The binder covers a largely helical surface of its target, a Rap1a immunity protein domain-containing protein from Methylobacteriaceae. This patch mixes positively charged, polar and hydrophobic side chains.

Target sequence: MMKPTAALLFLGLAVPAQAQVTKIVGIGASPCSRFNQDIGEAPAKERDYLAWAQGFMSGALIRAPEGVDGGLDLTPSSMPLNAQADFLRSFCTKRPDLDFMDAVHALYRHLRTLQTL

Starting minibinder, 94 residues: MSKEEKELLKKQREEVKDKPDAEFVLKFYDIAEKYGIGLEYLELLYKAYKKAKETGNEKILQNAFEVARDAAGIEPDDPEYIKDVKDILDKLRQ

Folding the sequences together gives this model.
């Protein structure tokens, strides 16, 4: 005589991984297309974007894990502020669909790489 | 990449063919032409290659390729770029 098969329901505890979306605030949260439009209409607005970029990178440096980016120079003579501005404009020209913050993040990586050379 | 830039690279490929670092420099030219990476990043890649070779730390060159990727507007997860960079890094280990 065959034993009746009891189906055992596994209560798989699927802990939902709450994907936390970090909301960036301020002028640097703008799309690159908005940055491009703003500086095309009023070039002086670029100073506000550059100030935001410096704040963002300073914040990233402060929050870097221990032993990461220690002593990173955000204003090296090899890439002065005008060259950093050129970088951000070039990035946003090629990727107007991305955010200005994405350009600033790329700039931070560029500064990190330059310091290792 | 503009016609002027392509002609410059063609000339420079001939100039570097027989030099000690030619294998890697030609690979950097190939990537710059393929992905439209600005020629100003070739110096970055070369310096990073020399430093990676000197220190044994290939991450230096990998990071420089990420900089060039970003400058060219290439997605971080672009599988073709990832593969082409990996092939160069694998060669560096040899």
């Amino acid at each position: 005589m065959m034993k009746p098969t009891a189906a055992l329901l596994f209560l798989g505890l699927a802990v939902p991984a709450q994907a936390q979306v970090t909301k960036i605030v301020g002028i640097g949260a703008s799309p690159c297309s908005r940055f491009n439009q703003d500086i095309g209409e009023a070039p002086a607005k670029e100073r506000d974007y550059l100030a935001w970029a410096q704040g963002f990178m300073s914040g990233a440096l402060i929050r870097a894990p221990e032993g990461v980016d220690g002593g990173l120079d955000l204003t090296p003579s090899s890439m002065p502020l005008n060259a950093q501005a050129d970088f951000l404009r070039s990035f946003c020209t090629k990727r107007p669909d991305l955010d200005f913050m994405d350009a600033v993040h790329a700039l931070y990586r560029h500064l990190r790489t330059l310091q290792t050379l | 990449m503009s016609k002027e830039e392509k002609e410059l690279l063609k000339k420079q490929r001939e100039e570097v063919k027989d030099k000690p670092d030619a294998e890697f420099v030609l690979k950097f030219y190939d990537i710059a032409e393929k992905y439209g990476i600005g020629l100003e990043y070739l110096e970055l890649l070369y310096k990073a290659y020399k430093k990676a070779k000197e220190t044994g730390n290939e991450k230096i060159l990998q990071n420089a390729f990420e900089v060039a990727r970003d400058a060219a507007g290439i997605e971080p997860d672009d599988p073709e770029y990832i593969k082409d960079v990996k092939d160069i890094l694998d060669k560096l280990r040899q």

Initially, Val67 on the binder's fourth helix rests against target His110 and Thr113, and binder Asp70 against target Ala106. In the following binder loop, Gly73 makes a backbone hydrogen bond and Glu75 a salt bridge, both to target Arg95.

All structures and binding outcomes here are computed predictions, not laboratory measurements. Each round mutates the binder, starting from the best design so far, and only improvements are carried forward.

## Round 1

Q: Is complex formation favoured or disfavoured by K51L/I60L?

A: Strongly disfavoured, the prediction says. Binder Lys51, on helix 3, and Ile60, on helix 4, only graze target Thr116 and Leu117. The variant cannot be placed reliably, and such light contacts do not explain why.

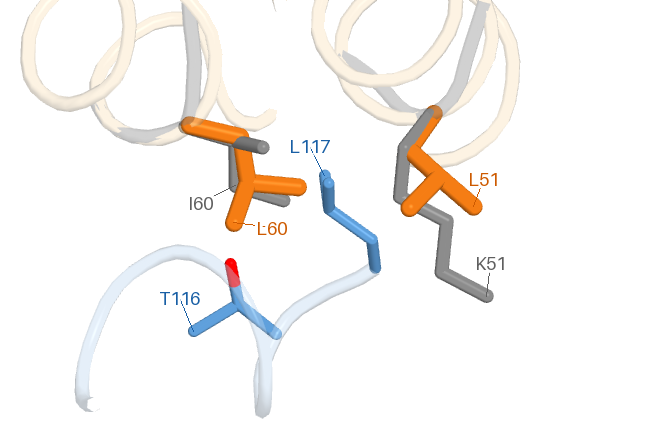
K51L/I60L overlaid on the earlier pose near target Thr116 and Leu117, with old side chains gray, new ones orange and target residues blue. Dashes in these pictures mark polar contacts in a single prediction; the text follows the consensus of the predictions, so the two can differ.

## Round 2

Q: Is binding preserved in the G36E/K51N variant?

A: No, predicted binding is reduced, and the binder's position becomes uncertain. The binder loses a flexible loop glycine beside target Lys94 and, again, its own Lys51. Either could matter.

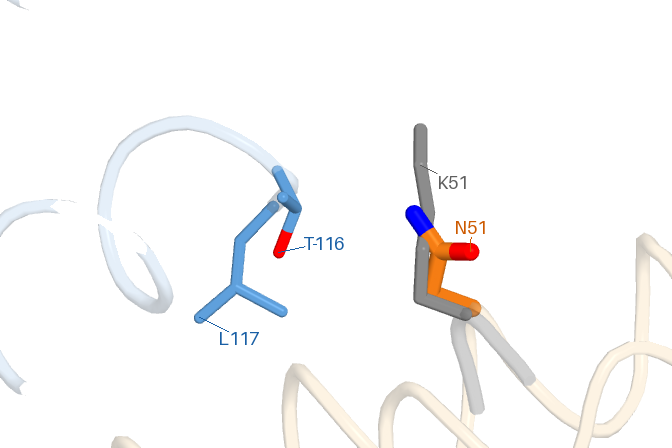
K51N near target Thr116 and Leu117.

## Round 3

Q: With E75K/P76E, would the binder hold on more firmly?

A: Yes, more firmly in the model. Binder Glu75 bridges to target Arg95 but lies near the negative target Asp97; Lys75 gives up both bridge and repulsion. Binder Glu76 reaches target Arg109, where proline has no lasting contact, and binder Asp70 gains packing against target Phe91. Better charge placement in this loop plausibly helps. Both mutations are kept.

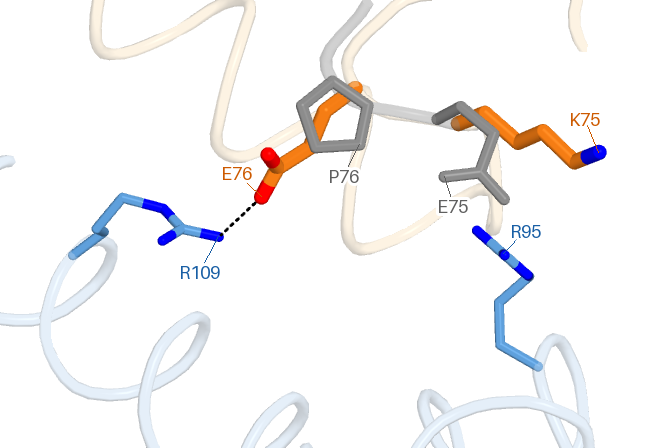
E75K/P76E with target Arg95 and Arg109.

## Round 4

Q: Does K47V/D70E improve binding, or is it a liability?

A: It is a major predicted liability. Beforehand, binder Lys47 on helix 3 brushes target Leu117, while binder Asp70 fits against target Phe91 and Ala106 and pairs with Arg109. Glutamate may be too long, but there is no dependable structure to inspect.

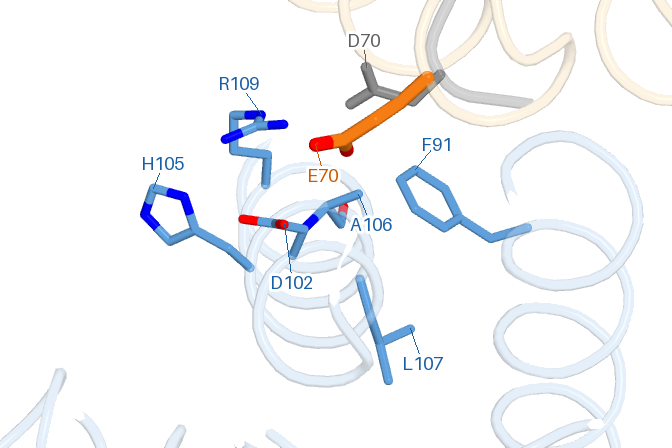
D70E overlaid on the earlier pose near target Phe91, Ala106 and Arg109.

## Round 5

Q: Would D70E/A71N tighten or loosen the grip?

A: Loosen it, by prediction. Binder Glu70 keeps target Ala106 and Arg109 but loses Phe91, and binder Glu76 loses its salt bridge. Binder Asn71 retains alanine's backbone hydrogen bond to target Lys94. This suggests, without isolating it, that the acid's length matters.

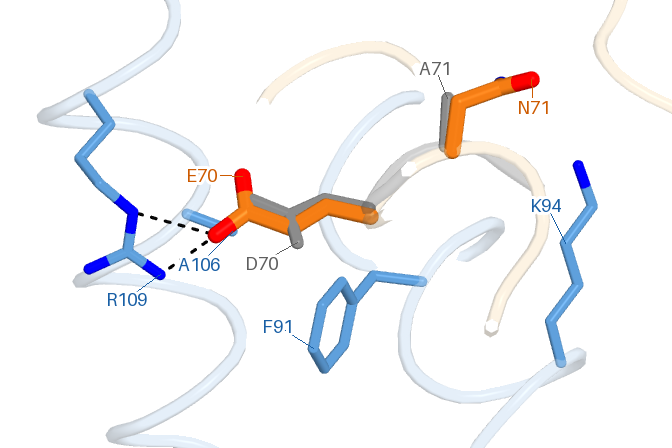
D70E/A71N with target Phe91, Lys94, Ala106 and Arg109.

## Round 6

Q: Does N63M/V67S favour or disfavour complex formation?

A: It is predicted to favour it. On helix 4, binder Asn63 hardly reaches target Thr113, whereas the longer, nonpolar Met63 lies against target Arg112, Thr113 and Thr116, with a backbone hydrogen bond to Thr113. Binder Ser67 hydrogen-bonds to target His110 and Thr113, where valine offers only packing. Either mutation may contribute, and both are kept.

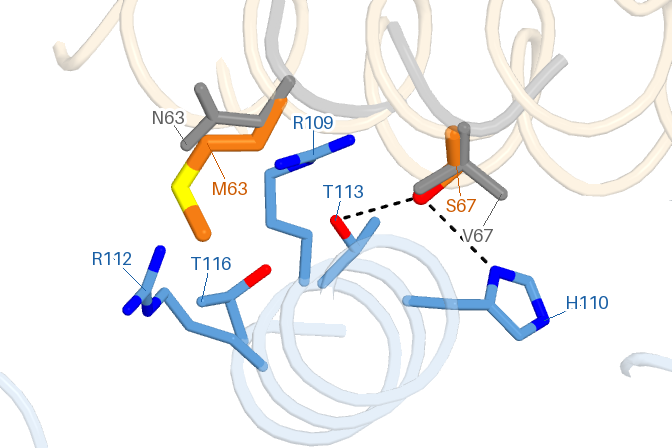
N63M/V67S with target His110, Arg112, Thr113 and Thr116.

## Round 7

Q: Is binding preserved with K47M/S67N?

A: No, computed binding falls sharply. Binder Met47 meets target Leu117 as lysine does, but binder Asn67 lacks serine's hydrogen bond to target His110. Binder Leu44 also leaves target Leu117, and binder Met63 loses its backbone bond. The larger asparagine may unsettle the fit.

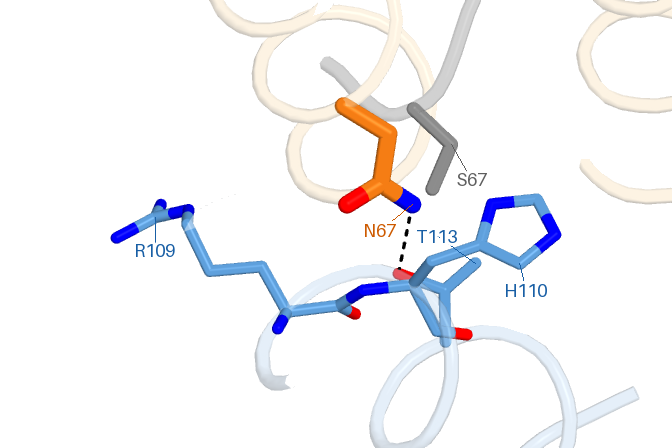
S67N with target Arg109, His110 and Thr113.

## Round 8

Q: Would K51S/I60Q give the binder a firmer hold?

A: No, a far weaker hold is expected, with no trustworthy placement. Binder Lys51 and Ile60 merely skim target Thr116 and Leu117, yet both hydrophobic and polar replacements of the pair fare badly. At least one apparently matters more than its contacts suggest.

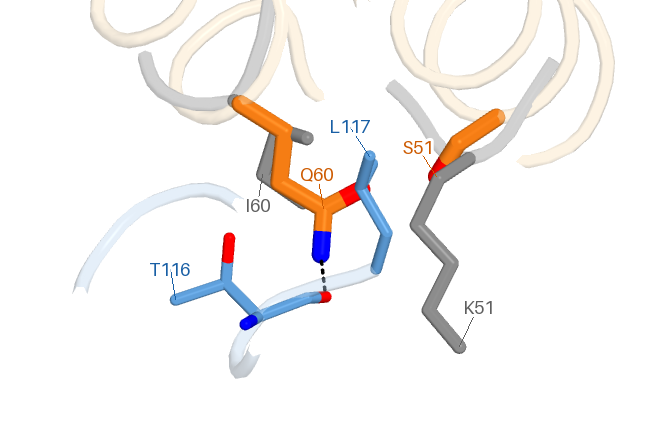
K51S/I60Q near target Thr116 and Leu117.

## Round 9

Q: Is L44I/M63N an improvement or a liability?

A: A serious liability in the model. On helix 3, binder Ile44 keeps leucine's contact with target Leu117 but trades Thr113 for Leu114. Restoring binder Asn63 removes methionine's broad packing, and binder Ser67 loses both hydrogen bonds. New polar contacts elsewhere, including a bridge from binder Glu66 to target Arg109, seemingly cannot compensate.

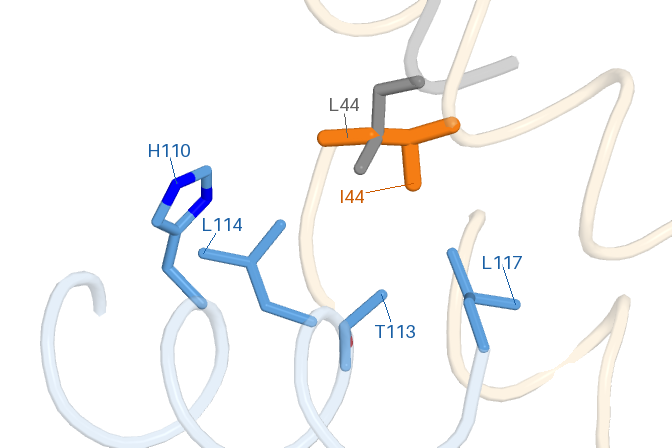
L44I with target Thr113, Leu114 and Leu117.

## Round 10

Q: Does Y41T/L44V tighten or loosen the grip?

A: It loosens the modelled grip. Binder Tyr41 leans on target His110, and binder Leu44 on target Thr113 and Leu117. Threonine makes no lasting contact and valine only faint ones, probably because they are too short to reach from helix 3. Binder Met63, Ser67 and Glu76 also lose contacts.

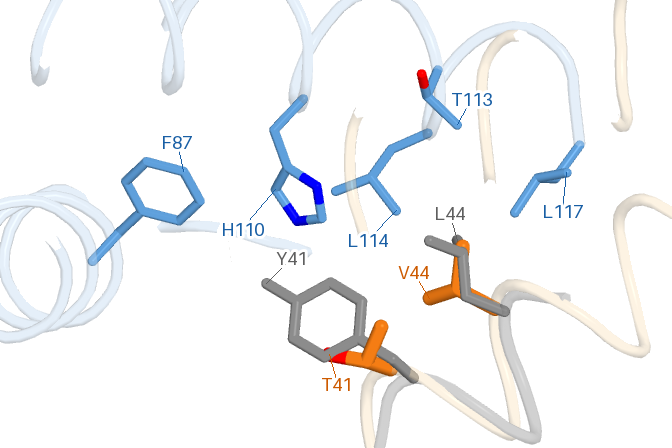
Y41T/L44V with target His110, Thr113, Leu114 and Leu117.

## Round 11

Q: Is complex formation favoured or disfavoured by S67A/E76F?

A: Heavily disfavoured, as computed. Lacking a hydroxyl, binder Ala67 gives up the hydrogen bonds to target His110 and Thr113 and rests against Arg109. Binder Phe76 forfeits glutamate's salt bridge to that arginine and finds no stable partner. Both polar losses may contribute.

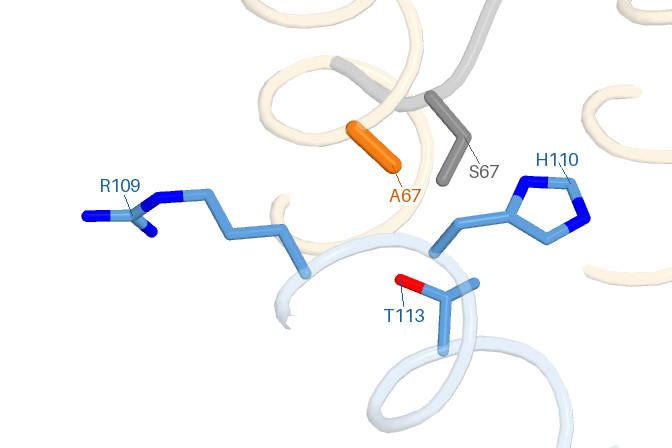
S67A with target Arg109, His110 and Thr113.

## Round 12

Q: Does the M63K/S67A variant preserve binding?

A: No, predicted binding is greatly reduced, and no convincing complex emerges. Binder Lys63 would bring positive charge to where methionine meets target Arg112, while binder Ala67 again removes the hydrogen-bonding hydroxyl. Their effects cannot be separated.

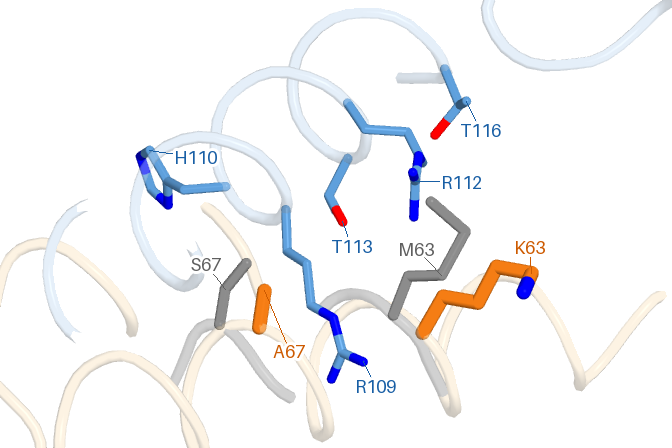
M63K/S67A near target His110, Arg112, Thr113 and Thr116.

## Round 13

Q: Carrying F24I/Y46I, would the binder hold the target more firmly?

A: Yes, a firmer hold is predicted. Binder positions 24, on helix 2, and 46, on helix 3, make no consistent target contact before or after, so contacts do not explain the gain. Replacing the aromatic rings may adjust the binder's own packing. Both mutations are kept.

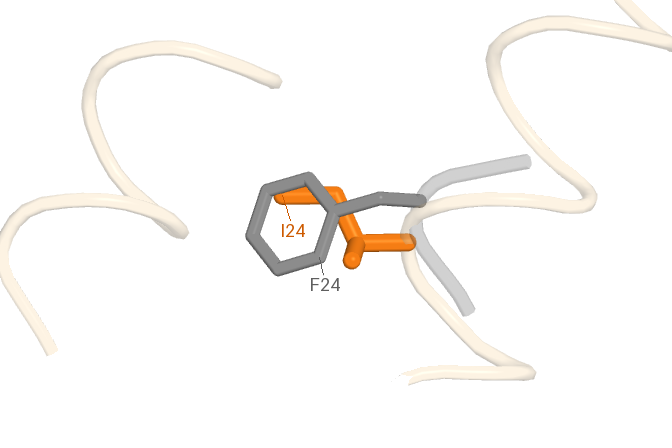
F24I, with no target residue near enough to draw.

## Round 14

Q: Does L44S/K75Q improve binding, or is it a liability?

A: It is a large predicted liability. The small, polar binder Ser44 scarcely reaches target Leu117, against which leucine packs, and binder Ile60 loses its packing with target Thr116. Binder position 75 brushes target Arg95 either way, so lost hydrophobic contact seems the likelier cause.

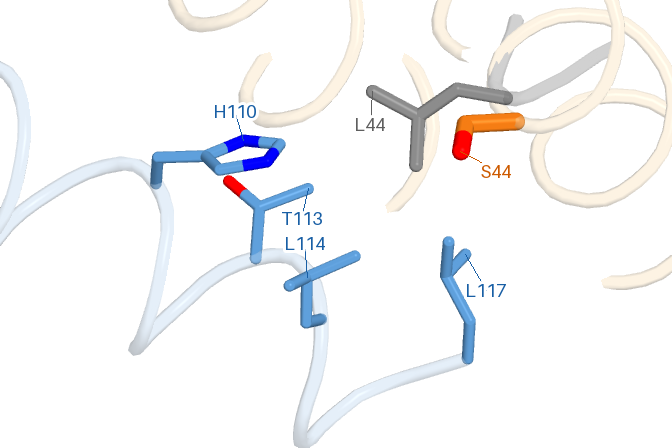
L44S with target Leu114 and Leu117.

## Round 15

Q: Would L44S/I60F tighten or loosen the grip?

A: Loosen it greatly, according to a prediction that leaves the binder's placement unresolved. Binder Leu44 normally meets target Leu117, and binder Ile60 target Thr116. Serine may be too small for the first site, or phenylalanine ill-shaped for the second.

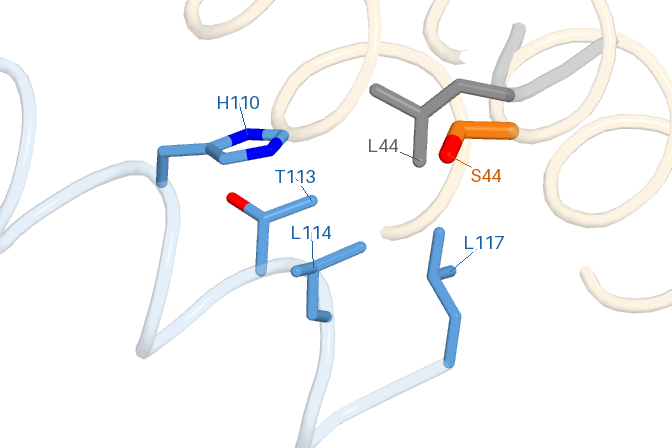
L44S near target His110, Thr113, Leu114 and Leu117.

## Round 16

Q: Does A64T/A72Y favour or disfavour complex formation?

A: It strongly disfavours it in the model, which offers no reliable arrangement. On helix 4, binder Ala64 lightly touches target Thr113, and binder Ala72 target Lys94. There may be little room for larger side chains at one or both positions.

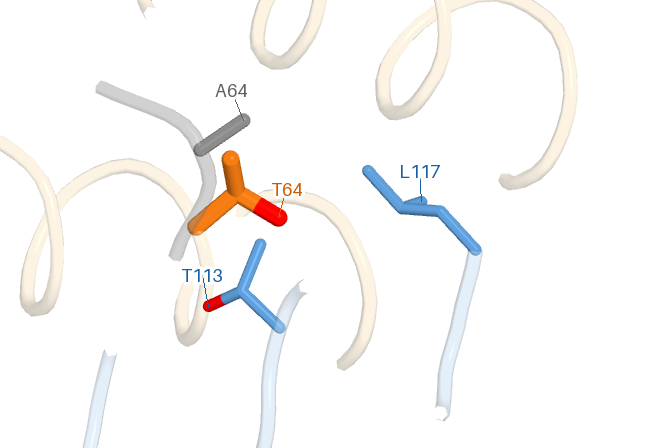
A64T near target Thr113 and Leu117.

## Round 17

Q: Is binding preserved in the I60D/S67Q variant?

A: No, expected binding drops steeply, and the complex is poorly defined. Binder Asp60 puts a charge where isoleucine meets target Thr116, and binder Gln67 may be too long to reproduce serine's bonds to target His110 and Thr113.

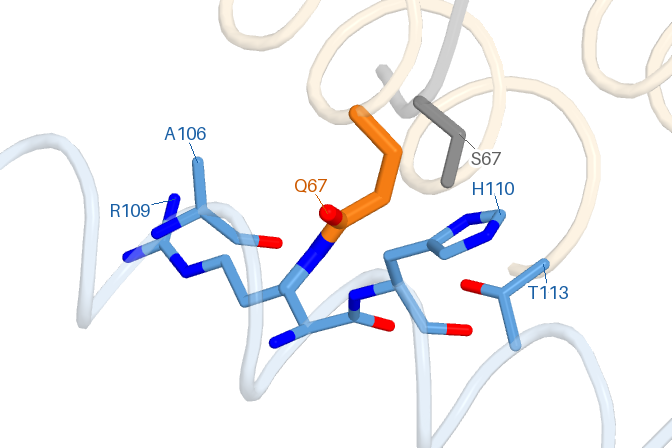
S67Q near target Ala106, Arg109, His110 and Thr113.

## What this target wants

The best design overall carries F24I/Y46I/N63M/V67S/E75K/P76E and is predicted to bind far better than the start, with a confidently modelled interface.

Final sequence: MSKEEKELLKKQREEVKDKPDAEIVLKFYDIAEKYGIGLEYLELLIKAYKKAKETGNEKILQMAFESARDAAGIKEDDPEYIKDVKDILDKLRQ

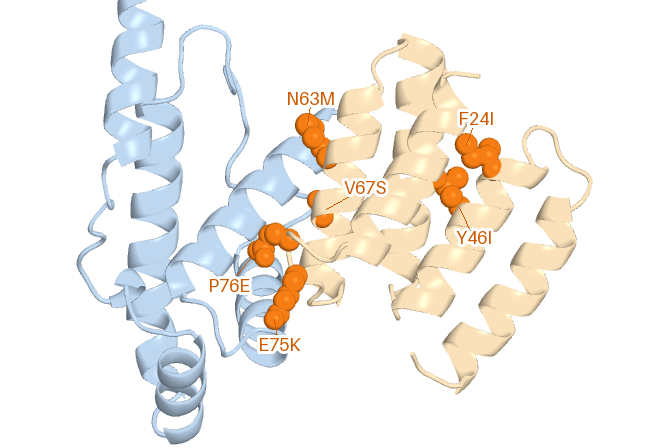
The final complex, with the target pale blue, the binder pale orange and the mutated side chains as orange spheres.

Because mutations come in pairs, preferences at single positions remain inferences. On binder helix 4, the predictions favour a long nonpolar Met63 across target Arg112, Thr113 and Thr116, and a small hydroxyl-bearing Ser67 at target His110 and Thr113. They also favour a short acid, binder Asp70, against target Phe91, Ala106 and Arg109. Another acid, binder Glu76, suits the target's arginines, pairing with Arg109 in earlier models and Arg95 in the final one.

Around this centre, they favour the binder's aromatic Tyr41 on target His110, its hydrophobic Leu44 and long Lys47 on target Leu117, and its Ile60 on target Thr116. Keeping binder Lys51 and the isoleucines at 24 and 46 also appears preferable. The predictions argue against shrinking binder positions 41 and 44, making 63 polar or charged, replacing serine at 67, lengthening the acid at 70, or adding bulk at 64 and 72.